A nanobody against a YopX domain protein from Kurthia

The starting design was a 117-residue nanobody, set against a YopX domain-containing protein from Kurthia mainly through two of its binding loops, CDR2 and CDR3.

The target sequence: MFKIEFIEEGISIRKIILKNLKTCTEEICFDHTMLLSFRNFRFMEIGETYCCKLFLSGKVTADGETYRFNRYVSIGTQHFCEIVNFKGDIYYIEDFHMKNHCKFIRFHVERKDLIQVGEIIHPILSE

The starting nanobody: QVQLQESGGGLVQPGGSLRLSCAASGSISDVNPVGWYRQAPGKQREPVAISLTVNIIKYAEPVKGRFTISRDNAQNKVYLQMNSLKPEDTAVYYCWLLPPNSIDFSWGQGTQVTVSS

Every structure and outcome here came from computation, with nothing measured at the bench. Residues are numbered sequentially along each chain, not by an antibody scheme.

In CDR2, Leu52 and Ile56 rested on the target's hydrophobic Phe55 and Ile124, while Thr53 and Asn55 hydrogen-bonded to its Glu94. In CDR3, Leu98, Ile103 and Phe105 gathered around the target's Ile13.

The first variant changed isoleucine 50 to leucine and asparagine 55 to leucine, and its predicted hold on the target was weaker. Both sit in CDR2. Leu50 still met the target's Leu36 and Ile124, but Leu55 traded the hydrogen bond with Glu94 for contact with Phe96. That lost bond was a plausible cost, though the mutations were not separated.

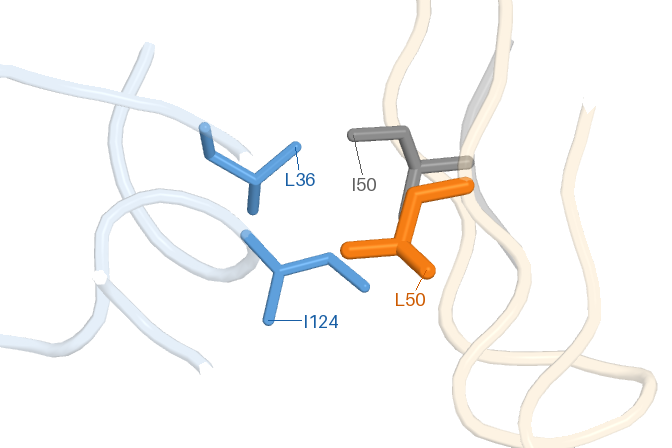
Isoleucine 50 to leucine beside Leu36 and Ile124, with the old side chain gray, the new one orange and target residues blue. Only one of the repeated predictions is pictured each time, with dashes for its possible hydrogen bonds; the text goes by what most predictions agree on, which may be fewer bonds.

Modelled binding after changing serine 29 to tyrosine, serine 51 to aspartate and threonine 53 to aspartate was far worse than the starting design's. The nanobody could no longer be placed reliably, leaving no new contacts to interpret. Perhaps the target's Glu94 repelled an aspartate standing in for its threonine partner.

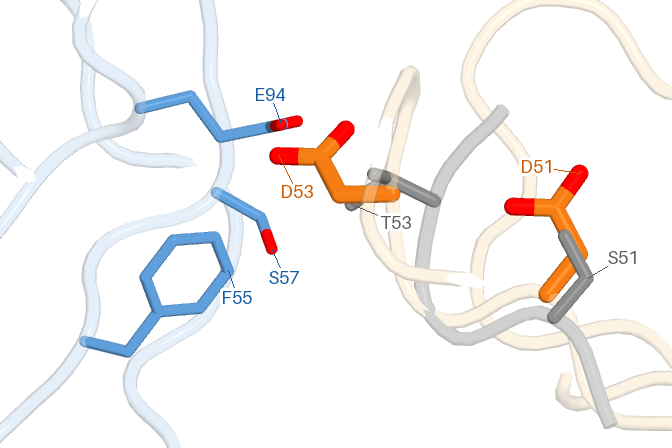
Threonine 53 and serine 51 to aspartate, with the target's Phe55, Ser57 and Glu94.

Changing serine 29 to asparagine, asparagine 55 to valine and isoleucine 103 to glutamate was predicted to make a far poorer binder. Asn29 gained a hydrogen bond to the target's Glu110, while Val55 lost the one to Glu94. In CDR3, Glu103 formed a salt bridge with the target's Lys15, but left Ile13 and approached the negatively charged Glu8. The new polar pairings apparently could not cover the losses.

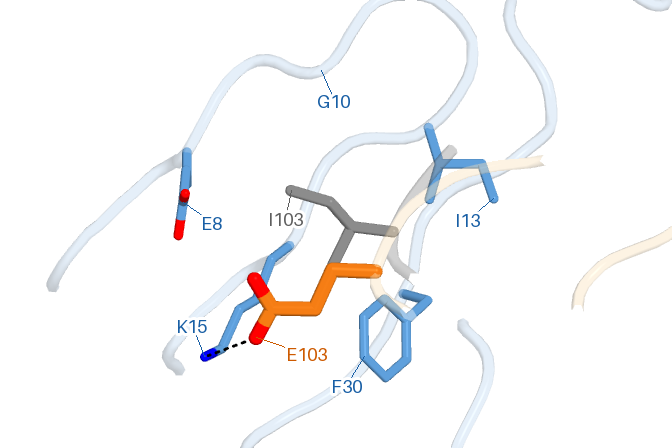
Isoleucine 103 to glutamate among the target's Glu8, Ile13, Lys15 and Phe30.

In the aspartate 104 to glutamate variant, the computed hold was about the same. Either acid at this CDR3 position touched the target's Ile11 and hydrogen-bonded to its backbone, so the extra carbon seemed to add little. The starting design remained the current lead.

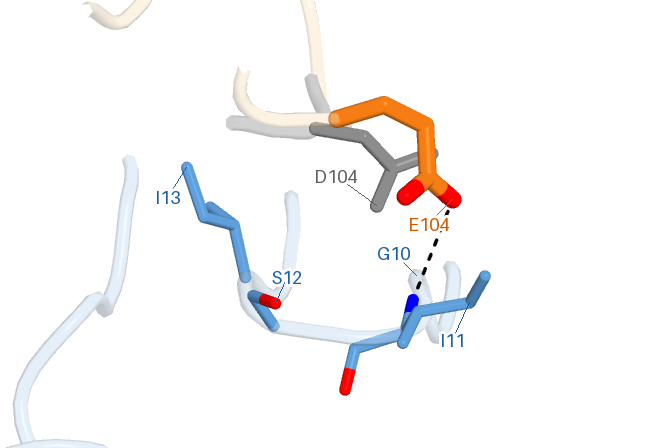
Aspartate 104 to glutamate beside the target's Gly10 through Ile13.

Predicted binding after phenylalanine 105 to leucine was better than that of the current lead. Leucine met the same target residues as the ring had, Ser12, Ile13 and Leu35, so the contacts alone did not explain the gain. A smaller side chain may have fitted more easily. This variant became the current lead.

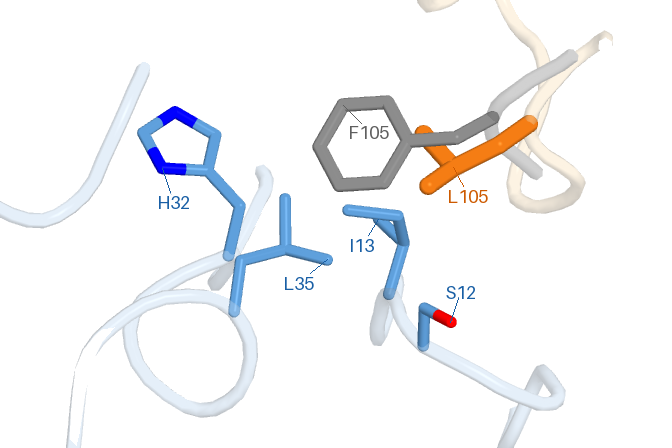
Phenylalanine 105 to leucine near the target's Ser12, Ile13 and Leu35.

Against that lead, leucine 52 to tyrosine with isoleucine 103 to methionine was predicted to leave a poorer binder. Tyr52 kept its neighbours and added a hydrogen bond to the target's Asp113. Met103 gained backbone hydrogen bonds with the target's Ser12 and Ile13 but lost Phe30. Meanwhile, the binder's Ile56 came off Phe55 and its Leu105 came off Ile13, so disturbed packing may have outweighed the added bonds.

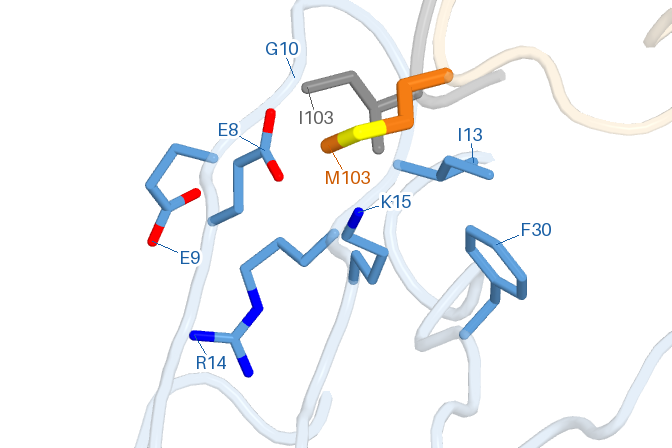
Isoleucine 103 to methionine among the target's Glu8, Ile13, Arg14, Lys15 and Phe30.

With isoleucine 57 changed to leucine, the expected grip was essentially unchanged. This CDR2 residue only grazed the target's Ile124 in either form, which probably left its shape of little consequence.

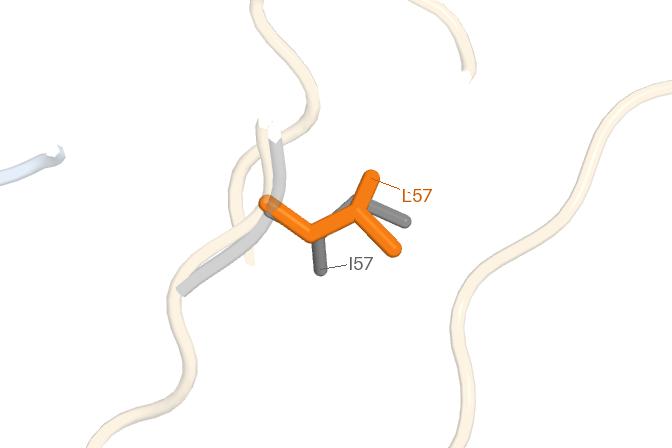
Isoleucine 57 to leucine, with no target residue near enough to draw.

Computed binding after serine 29 to arginine was on par with the current lead. Serine, in CDR1, had scarcely reached the target's Glu110. Arginine made a salt bridge to it but also neared the target's positive Lys59, and attraction and repulsion may have cancelled.

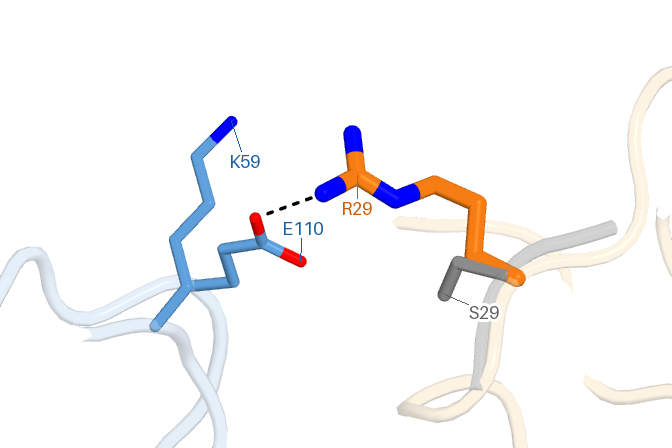
Serine 29 to arginine with the target's Lys59 and Glu110.

Together, proline 33 to isoleucine, threonine 53 to leucine and serine 102 to alanine were predicted to give a much poorer binder. Ile33, in CDR1, added contact with the target's His32, and Ala102 stayed at the fringe. Leu53 still lay against the target's Phe55 and Glu94 but had no hydroxyl to bond with the acid, and the binder's Asn55 lost its bond too. Depriving Glu94 of both partners was a likely cause.

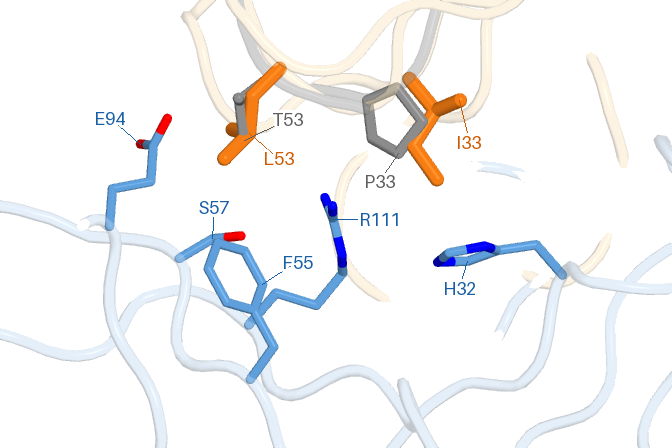
Threonine 53 to leucine and proline 33 to isoleucine, with the target's His32, Phe55, Glu94 and Arg111.

In the variant taking both serine 29 and serine 102 to tryptophan, the modelled hold was weaker. Both serines had been peripheral, and neither large ring found a seat: Trp29 made no lasting contact, and Trp102 merely brushed the target's Phe30. The contacts offered no clear reason for the decline.

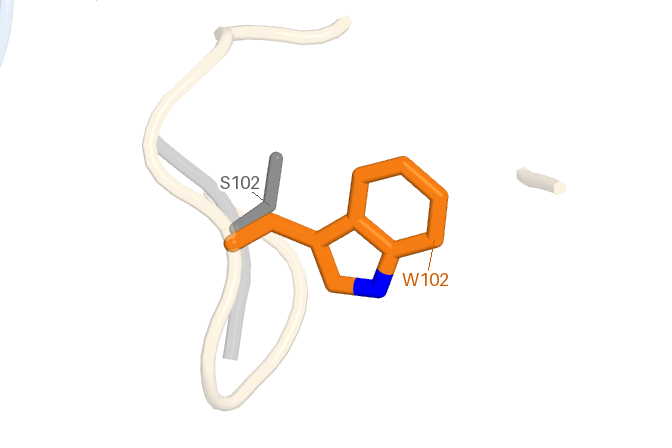
Serine 102 to tryptophan, with no target residue close enough to show.

Predicted binding after isoleucine 50 to arginine was worse than the current lead's. In that lead, Ile50 lay against the target's Leu35 and Leu36. Arginine kept only Leu36, and the binder's Leu52 slipped off His32. A long, charged side chain probably suited these helical leucines poorly.

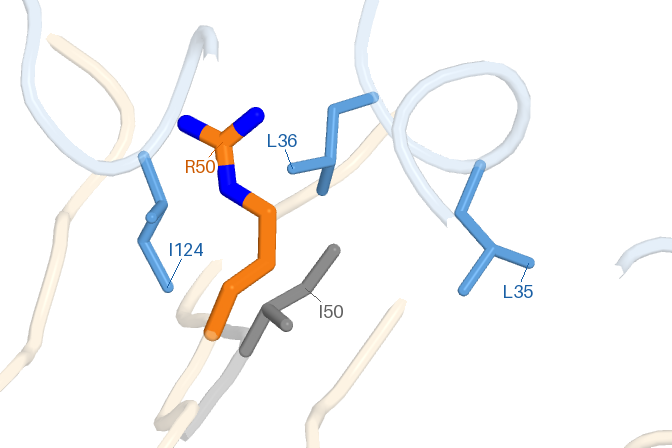
Isoleucine 50 to arginine beside the target's Leu35, Leu36 and Ile124.

Valine 34 to methionine, leucine 98 to serine and leucine 105 to serine were jointly predicted to make a better binder. Position 34, in CDR1, had no stable target contact before or after. Both CDR3 serines still touched the target's Ile13, and each added a hydrogen bond, Ser98 to Arg111 and Ser105 to Ser12, although Ser105 gave up Leu35. Small hydroxyl side chains may suit this partly polar surface, but no mutation could be credited alone. All three passed into the current lead.

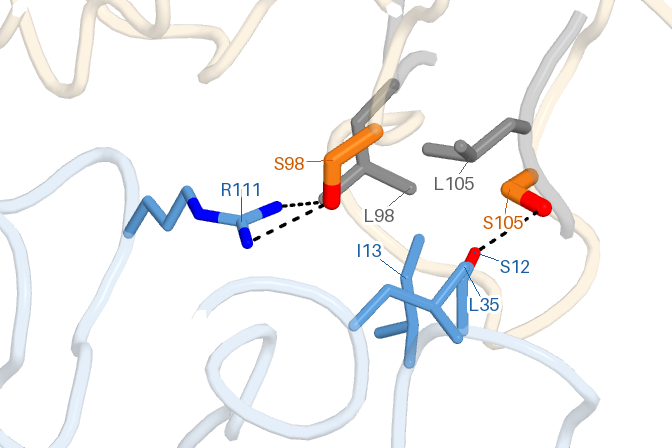
Leucines 105 and 98 to serine, with the target's Ser12, Ile13, Leu35 and Arg111.

In the isoleucine 56 to tryptophan variant, the predicted hold was far weaker. Isoleucine had nestled among the target's Phe55, Gln78, Phe80, Glu94 and Ile124. Tryptophan reached Ile115 and Leu125 but left Gln78 and Glu94, while the binder's Ile50 and Leu52 each lost hydrophobic packing. The bulky ring seemed to unseat its CDR2 neighbours.

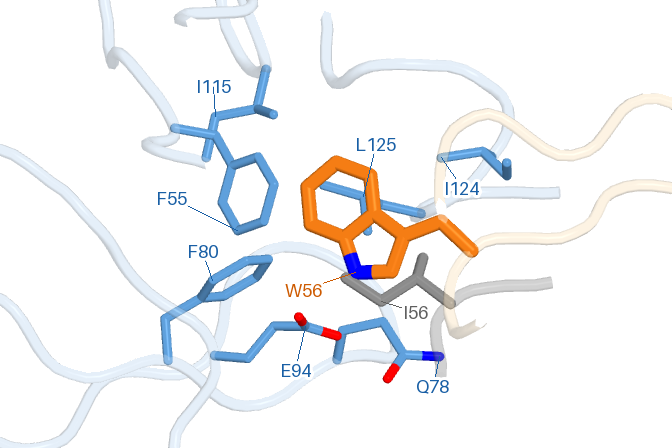
Isoleucine 56 to tryptophan among the target's Phe55, Gln78, Phe80, Glu94, Ile115 and Leu125.

Expected binding after threonine 53 to leucine, this time alone, was far worse than that of the current lead. Leucine kept the target's Phe55 and found new neighbours, including Ile115 and Ile124, but lost Glu94 entirely. The binder's Leu52 and Ile56 also parted from Phe55. This suggested that threonine's small size and hydrogen bond helped position the whole loop.

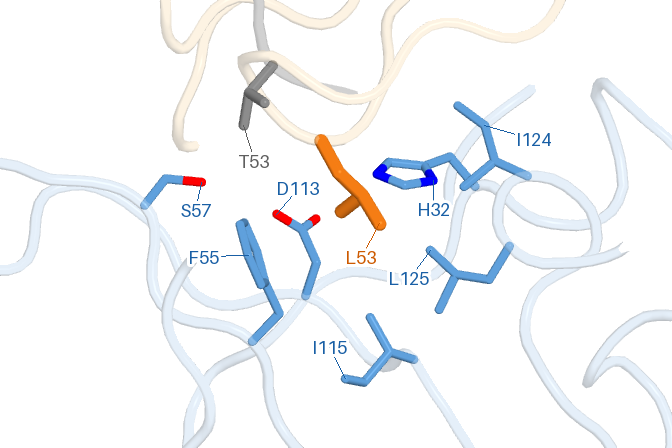
Threonine 53 to leucine with the target's His32, Phe55, Asp113, Ile115 and Ile124.

Against the current lead, isoleucine 50 to asparagine with serine 51 to glutamate was predicted to yield a better binder. Locally little changed: Asn50 still met the target's Leu36 and Ile124, and position 51 still only skimmed Ile124. Farther off, the binder's Trp96 gained Leu35, its Pro100 backbone bonded to Arg111, and its Asn101 bonded to the backbone of Glu110, while some packing was lost elsewhere. The benefit may have come indirectly, through CDR3 resettling. Both mutations were kept.

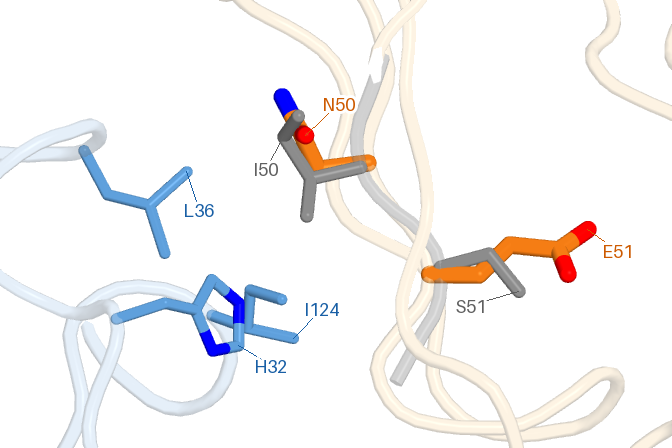
Isoleucine 50 to asparagine and serine 51 to glutamate, with the target's His32, Leu36 and Ile124.

That variant was the best overall, with a confidently modelled interface and far better predicted binding than the start. It carried Met34, Asn50, Glu51, Ser98 and Ser105.

The final nanobody: QVQLQESGGGLVQPGGSLRLSCAASGSISDVNPMGWYRQAPGKQREPVANELTVNIIKYAEPVKGRFTISRDNAQNKVYLQMNSLKPEDTAVYYCWLSPPNSIDSSWGQGTQVTVSS

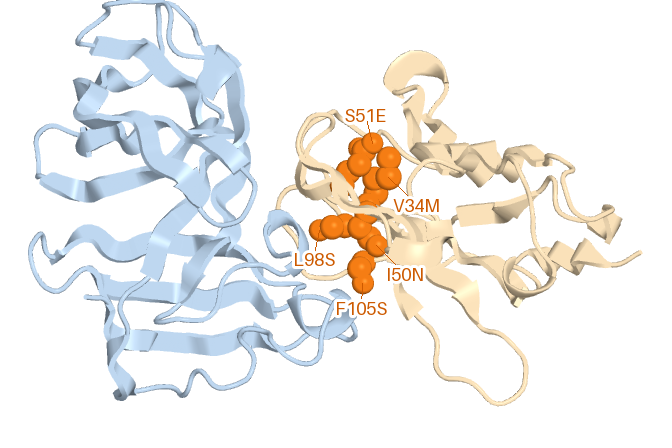
The final complex, with the target pale blue, the binder pale orange and side chains that differ from the start as orange spheres.

So what did this target want? In CDR2, the predictions favored Thr53 and Asn55 as hydrogen-bond donors to the target's Glu94, with medium-sized aliphatic residues, Leu52 and Ile56, on its Phe55. The evidence was firmest for Thr53 and Ile56, each mutated alone. In CDR3, they favored a hydrophobic Ile103 against the target's Ile13 and, as part of a combined change, small polar residues at 98 and 105. Binder position 50 accepted isoleucine or, alongside Glu51, asparagine, while single swaps at 29, 57 and 104 made little difference. The predictions argued against leucine at 53, tryptophan at 56 and arginine at 50 and, more tentatively, against placing acids beside the target's Glu8 or Glu94.